Designing a nanobody against ribosomal protein bL28

The target is bL28, a protein of the large subunit of the bacterial ribosome. The site covers two strand segments, their neighbouring loops and part of a helix.

Target sequence: MSRKCAVTGKGVQTGNNVSHANNKSRRRWLPNLQETSLLSDTLGRMVRLRLSTNGIRTIEHKGGLDAALLDIPDARLNQDARRVKKQIQKAIEAKKATA

Starting nanobody: QVQLQESGGGLVQAGGSLRLSCAASGRTSSINLMGWFRQAPGKEREFVAAIQLRTDRTNYADSVKGRFTISRDNAKNTVYLQMNSLKPEDTAVYYCAADVPSYRPGDGIYWGQGTQVTVSS

A model of the two together, with the target as the first chain:
């Protein structure tokens, strides 16, 4: 089900990753995905997402979960990450409505 | 497996300070993030502060920014929460949490038993 990194979209994608050791290129190339907790200041809680190492580093480079999800296009996000992004956007809009 | 032990809670007057500690033991080299959450009576558990151990990046809830500081001991997997200018609204059980990335869904989050902080007016 969650076979894609939440923020890079890597996982079950088209095409083979052909390598010098052709034997292994017959299998799908999947990044190692780990369930990782990340903090959302906007939501005030931990959020669990399945991420590759590259996905985790992407979030770090973008300044945390909230900033990363707001910056990454929805097309690159998996369903779980899109849901979290929407929650973050809704919370930001709610804060604006009270200003 | 990771075990967490909080300490430093207690009763303090408003405007006072407390320092909470959370010592991690077990397979601590895999910990990605450590932090503090709190739960007041009749309320849901809420985020207080966290530090990402790889980068030392910190995050704080808006309600505690400028008053609380999270830090860690480089030689030990121990995190601290320095709580200054305490308010009665800070009264809660404070829980230490640690995240270890895991291939198994629902695994990899560890919680301490909690330590009571009571701020009297």
């Amino acid at each position: 089900m969650s076979r894609k990194c939440a923020v890079t979209g890597k996982g079950v994608q088209t095409g083979n990753n052909v390598s010098h050791a052709n034997n292994k290129s017959r299998r799908r190339w999947l990044p190692n995905l780990q369930e990782t907790s990340l903090l959302s200041d906007t939501l005030g809680r931990m959020v669990r997402l399945r991420l590759s190492t590259n996905g985790i580093r992407t979030i770090e480079h973008k300044g945390g979960l909230d900033a990363a999800l707001l910056d990454i296009p929805d097309a690159r996000l998996n369903q779980d990450a899109r849901r979290v992004k929407k929650q973050i956007q809704k919370a930001i809009e709610a804060k604006k409505a009270t200003a | 497996q990771v075990q967490l032990q909080e300490s430093g809670g207690g009763l303090v007057q408003a405007g006072g300070s407390l320092r909470l500690s959370c010592a991690a033991s077990g397979r601590t080299s895999s910990i990605n993030l450590m932090g503090w959450f709190r739960q007041a009576p009749g309320k849901e558990r809420e985020f207080v502060a966290a530090i990402q151990l790889r980068t030392d990046r910190t995050n704080y809830a808006d309600s505690v920014k400028g008053r609380f500081t999270i830090s860690r001991d480089n030689a030990k997997n121990t995190v601290y929460l320095q709580m200054n200018s305490l308010k009665p609204e800070d009264t809660a059980v404070y829980y230490c949490a640690a995240d270890v990335p895991s291939y198994r869904p629902g695994d990899g989050i560890y919680w301490g038993q909690g330590t009571q902080v009571t701020v009297s007016s």

Every structure and outcome here is a prediction from modelled complexes, with nothing measured. Residues are numbered sequentially along each chain, without an antibody numbering scheme. Each mutant is made from, and compared with, the best design so far, called the incumbent. Edits are always to the binder, whose binding loops are CDR1, CDR2 and CDR3.

Mutant 1. Q: What do P101S and Y103V do in CDR3? A: The modelled interaction gets weaker. P101 had rested on target Q34, and Y103 on target L33 and Q34. The mutant has no reliable pose, so its contacts are unknown, but replacing both rings may cost rigidity and contact surface.

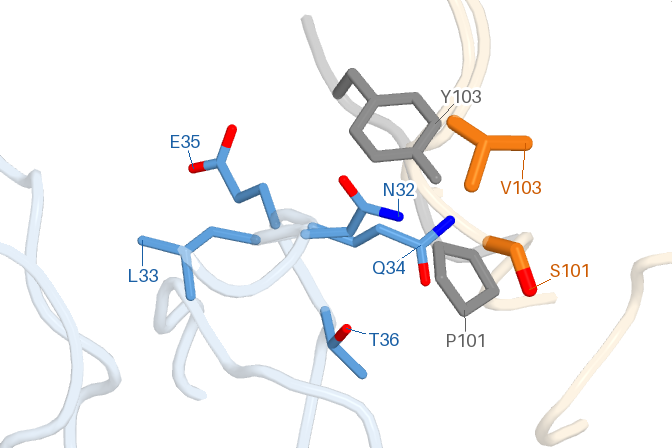
P101S and Y103V overlaid on the earlier pose near target N32 to T36, with old side chains gray, new ones orange and target residues blue. Here and below, any dashes link polar atoms that lie close in one sampled model; a bond that most other predictions lack is treated as absent in the text.

Mutant 2. Q: How about L33F in CDR1 with P101T in CDR3? A: Again the modelled interaction weakens. Binder L33 had packed against target L39, and P101 against target Q34. No dependable pose emerges; phenylalanine may crowd the leucine pairing, or the loop may miss its proline.

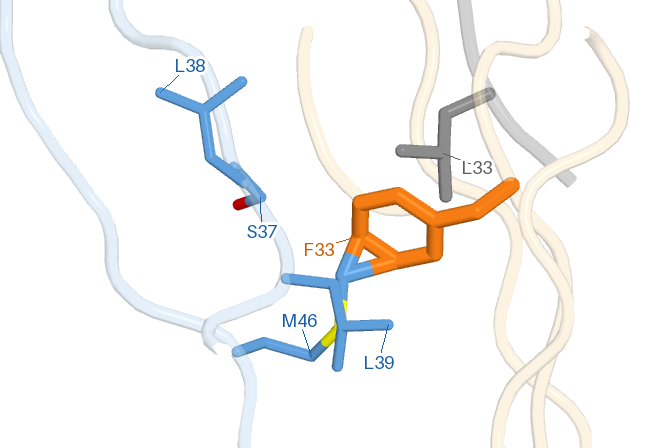
L33F beside target S37, L38, L39 and M46.

Mutant 3. Q: What follows from L33R in CDR1 and S102Y in CDR3? A: The result is a weaker modelled interaction. The binder's placement becomes uncertain. Arginine brings charge to a position that faced hydrophobic target L39, while tyrosine might disturb the backbone hydrogen bond between S102 and target E35.

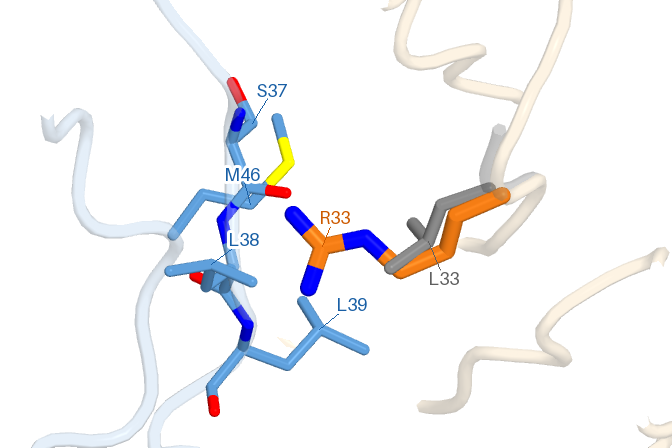
L33R superimposed on the earlier pose, near target S37, L38, L39 and M46.

Mutant 4. Q: And T55N in CDR2 with Y103L in CDR3? A: The modelled interaction gets weaker, so the starting design remains the incumbent. T55 had leaned on target E60, and Y103 on target L33 and Q34. Leucine may be a poor substitute for a flat ring, but without a trustworthy pose this is a guess.

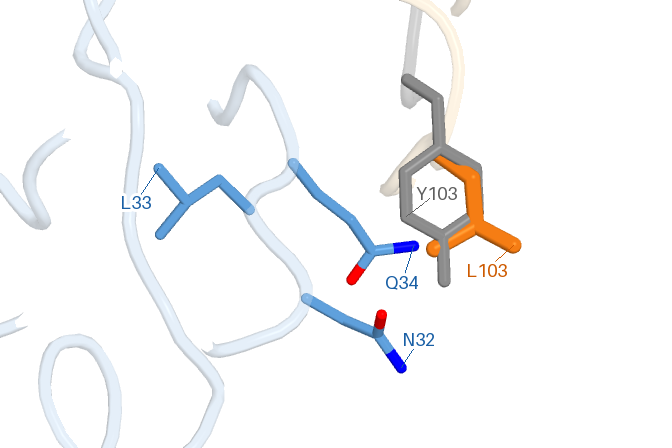
Y103L placed on the earlier pose, beside target N32, L33 and Q34.

Mutant 5. Q: What happens with N59S in CDR2 and I109M in CDR3? A: The modelled interaction gets much stronger, and both edits carry forward. N59 had hydrogen-bonded to target D41; the shorter serine instead bonds to the backbone of target S40 and packs against L39. M109 only grazes target M46 and R48, where isoleucine had packed. Binder F47 gains contact with target M46, and binder R57 with target G64. The binder may be seating better, though neither edit can be credited alone.

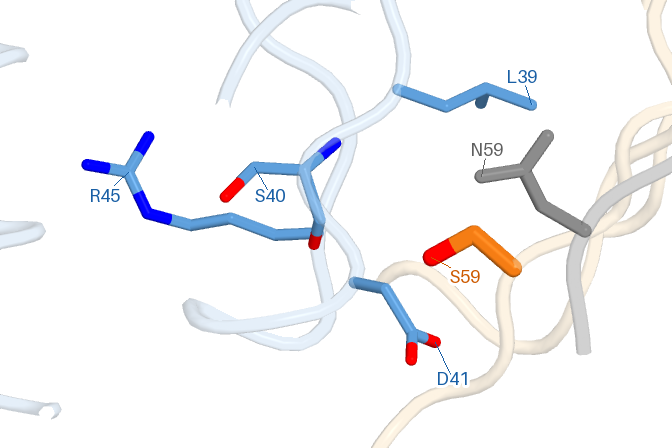
N59S among target L39, S40, D41 and R45.

Mutant 6. Q: How do R57Y and S59D fare in CDR2? A: The modelled interaction is far weaker. Binder R57 had lain across target G63 and G64, hydrogen-bonding to the G63 backbone, and S59 had met target L39 and S40. The pose is now unresolved. Tyrosine may not reproduce arginine's bond, and aspartate could be repelled by target D41.

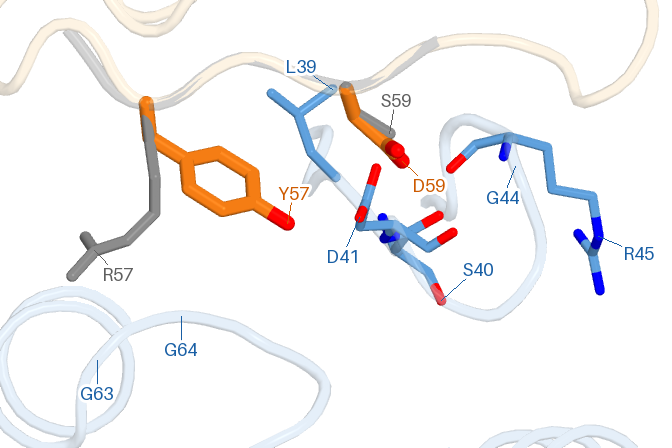
R57Y and S59D overlaid on the earlier pose, near target L39, S40, D41, G63 and G64.

Mutant 7. Q: What comes of A50L in CDR2 and M109W in CDR3? A: The modelled interaction weakens sharply. A50 had fitted against target L39, while M109 brushed target S37, M46 and R48. Both replacements are larger, so crowding is plausible, although no reliable pose is available to show it.

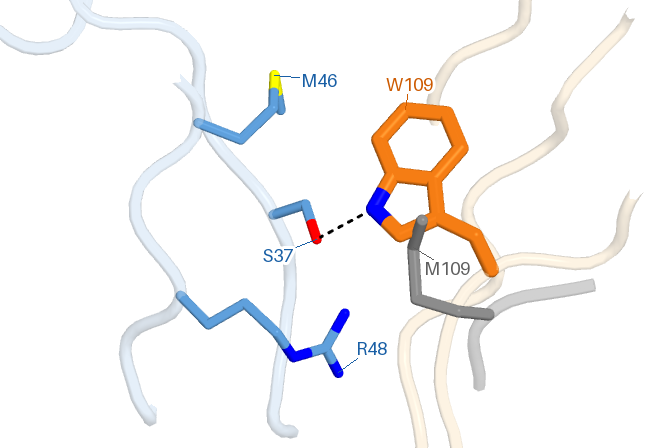
M109W near target S37, M46 and R48.

Mutant 8. Q: What about Q52E in CDR2 with D99T in CDR3? A: The modelled interaction strengthens, making this the incumbent. Q52 had only skimmed target L39 and E60; glutamate packs on L39 and hydrogen-bonds to its backbone. T99 stays against target S37 but gives up aspartate's hydrogen bonds there and its salt bridge to target R48. Binder L33 also reaches target L38. A closer fit along the strand may outweigh the lost polar contacts.

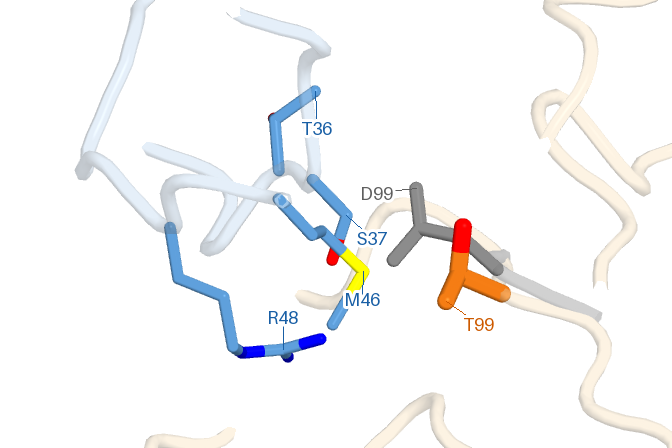
D99T beside target T36, S37, M46 and R48.

Mutant 9. Q: Where do S59G in CDR2 and P101L in CDR3 lead? A: The modelled interaction stays about the same, and the incumbent stands. Glycine loses serine's bond to target S40 and most of its contact with L39. Leucine keeps proline's contacts with target Q34 and T36 and adds I56, while binder G106 loses its bond to target E35. Gains and losses may cancel.

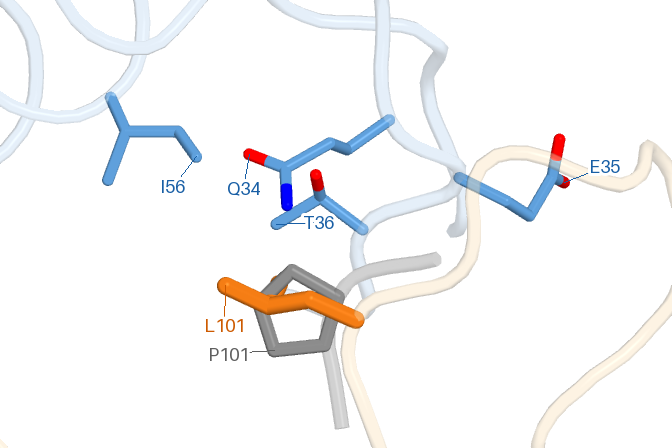
P101L with target Q34, E35, T36 and I56.

Mutant 10. Q: What is the effect of P101R and R104H in CDR3? A: The modelled interaction gets weaker. R101 adds target I56 to proline's contacts, as leucine did, and binder Y103 gains a hydrogen bond to target Q34. Position 104 hardly meets target E35 with either side chain. These contacts do not explain the decline.

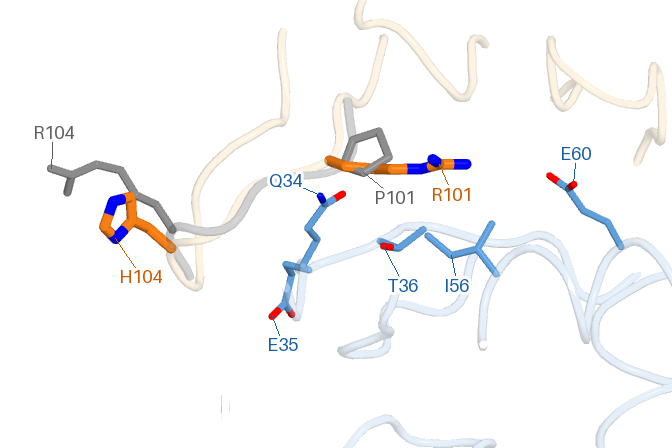
P101R and R104H near target Q34, E35, T36, I56 and E60.

Mutant 11. Q: How does the design respond to R57K in CDR2 and S102N in CDR3? A: Its modelled interaction becomes much weaker. Both original residues had hydrogen-bonded to target backbone, binder R57 at G63 and S102 at E35. No settled pose remains. Lysine keeps the charge but lacks arginine's flat hydrogen-bonding tip, which may matter here; asparagine could equally be responsible.

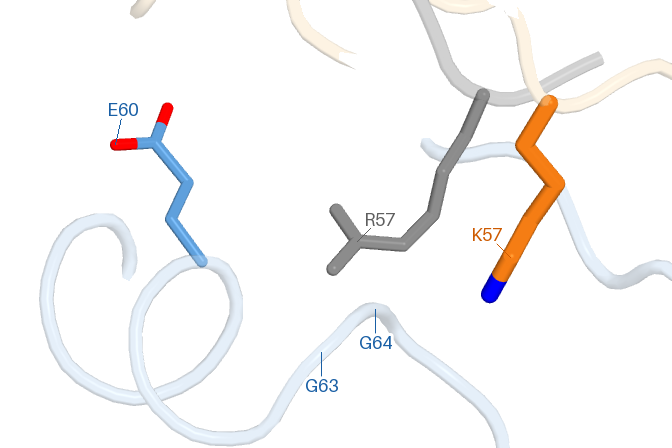
R57K beside target E60, G63 and G64.

Mutant 12. Q: And R54I in CDR2 with T99R in CDR3? A: A much weaker modelled interaction results. Isoleucine removes a positive charge near target R57, but also one that paired with target E60 in the starting design. Where T99 had packed on target S37, arginine could be too long or be repelled by target R48. The pose is too uncertain to tell.

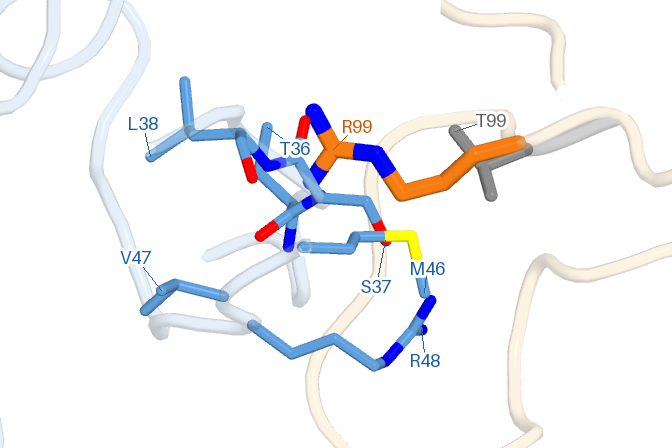
T99R superimposed on the earlier pose, near target T36, S37, M46 and R48.

Mutant 13. Q: What do E52I in CDR2 and Y103F in CDR3 bring? A: The modelled interaction gets far weaker. F103 keeps tyrosine's packing on target N32, L33 and Q34, but I52 loses glutamate's grip on target L39. In CDR1, binder N32 loses its bond to the target S37 backbone, and binder L33 leaves target S37 and L38. This points toward position 52, without isolating it.

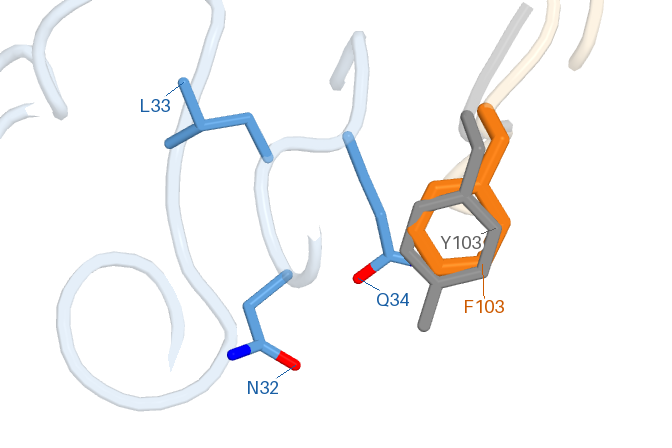
Y103F against target N32, L33 and Q34.

Mutant 14. Q: What happens with T58I in CDR2 and D107E in CDR3? A: The modelled interaction gets stronger, and both edits join the incumbent. Position 58 barely meets target L39 and D41 before or after. E107 loses the backbone hydrogen bond that D107 made with target R48. Binder S59 also loses its bond to target S40, and P101 its contact with target T36. The contacts leave this gain unexplained.

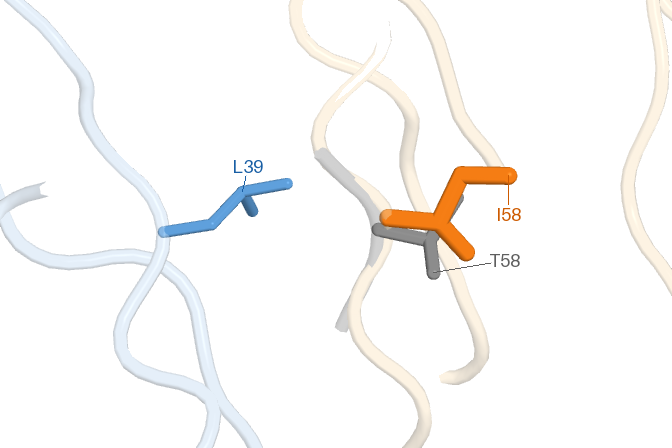
T58I near target L39.

Mutant 15. Q: How do T99N and E107V fare in CDR3? A: The modelled interaction weakens. N99 keeps threonine's packing on target S37 and adds hydrogen bonds to target T36, S37 and R48. V107, like glutamate, hardly touches the target. The new bonds may not repay the cost of shedding water, or the lost negative charge near R48 may matter.

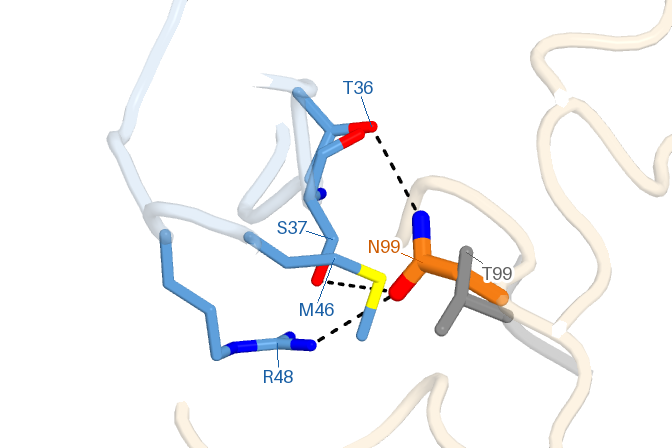
T99N among target T36, S37, M46 and R48.

Mutant 16. Q: What follows from E52F and I58V in CDR2? A: The modelled interaction becomes far weaker. Phenylalanine cannot make glutamate's bond to the target L39 backbone and only grazes that residue, while V58 loses isoleucine's faint contacts. Binder S59 gains a bond to target D41, but CDR1 again lets go of target S37 and L38. As with E52I, the missing hydrogen-bond acceptor is a likely cause.

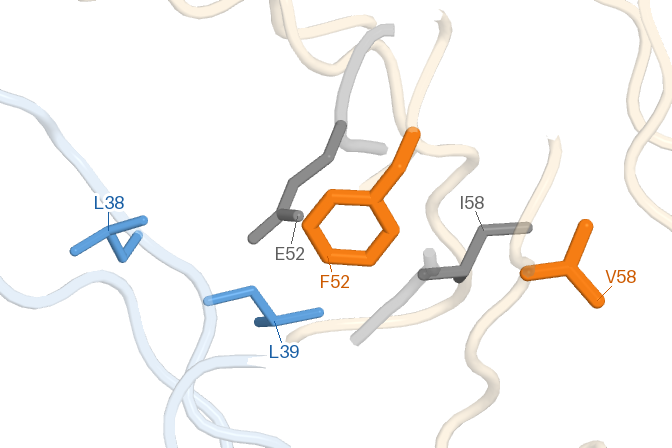
E52F and I58V near target L38 and L39.

Mutant 17. Q: What about S59K in CDR2 with Y103T in CDR3? A: The modelled interaction gets much weaker. K59 keeps serine's packing on target L39 and adds a salt bridge to D41 and a bond to the G63 backbone. T103, however, loses most of tyrosine's contact with target N32, L33 and Q34, and CDR1 loses its hold on target S37 and L38. The new contacts may come at the price of a shifted fit.

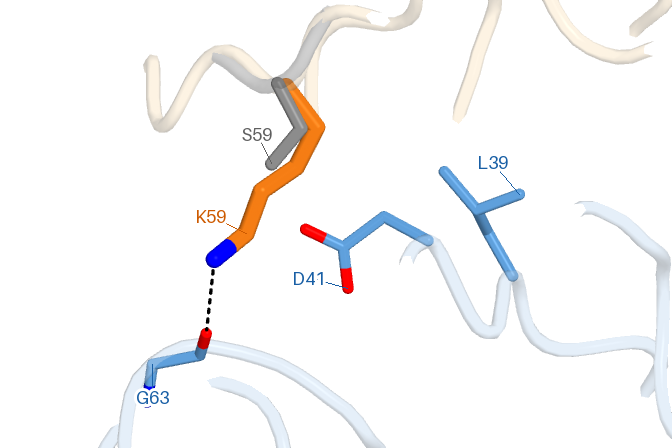
S59K near target L39, D41 and G63, with the old binder laid onto the new pose.

The best design overall is mutant 14, carrying Q52E, T58I, N59S, D99T, D107E and I109M. Its modelled interaction is far stronger than the starting design's, and its interface is confidently predicted.

Final sequence: QVQLQESGGGLVQAGGSLRLSCAASGRTSSINLMGWFRQAPGKEREFVAAIELRTDRISYADSVKGRFTISRDNAKNTVYLQMNSLKPEDTAVYYCAATVPSYRPGEGMYWGQGTQVTVSS

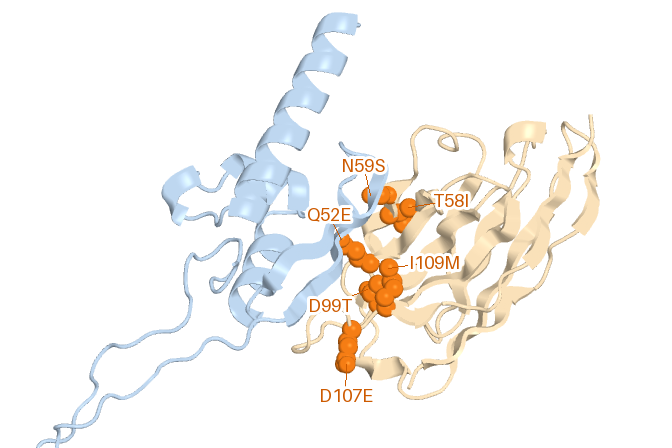
The final complex, with the target pale blue, the binder pale orange and side chains that differ from the start as orange spheres.

What does this target want from a binder? Since every mutant pairs two edits, preferences at single positions are inferences. The predictions favor hydrophobic cover for target L39 and M46, supplied by binder L33, A50, M109 and the framework residues F37 and F47. They also favor hydrogen bonds to the target's backbone: binder N32 to S37, E52 to L39, R57 to G63, and the backbone of S102 to E35. Around this core, they favor a small residue at binder position 59, threonine at 99 against target S37, tyrosine at 103 over target N32 to Q34, and R54 paired with target E60.

The predictions disfavor added bulk at binder positions 33 and 50, hydrophobic replacements at 52, loss of arginine at 57, and charge at 59. Extra hydrogen bonds or salt bridges do not guarantee a stronger modelled interaction, and every mutant seen to loosen CDR1's hold on target S37 and L38 is predicted to bind much more weakly.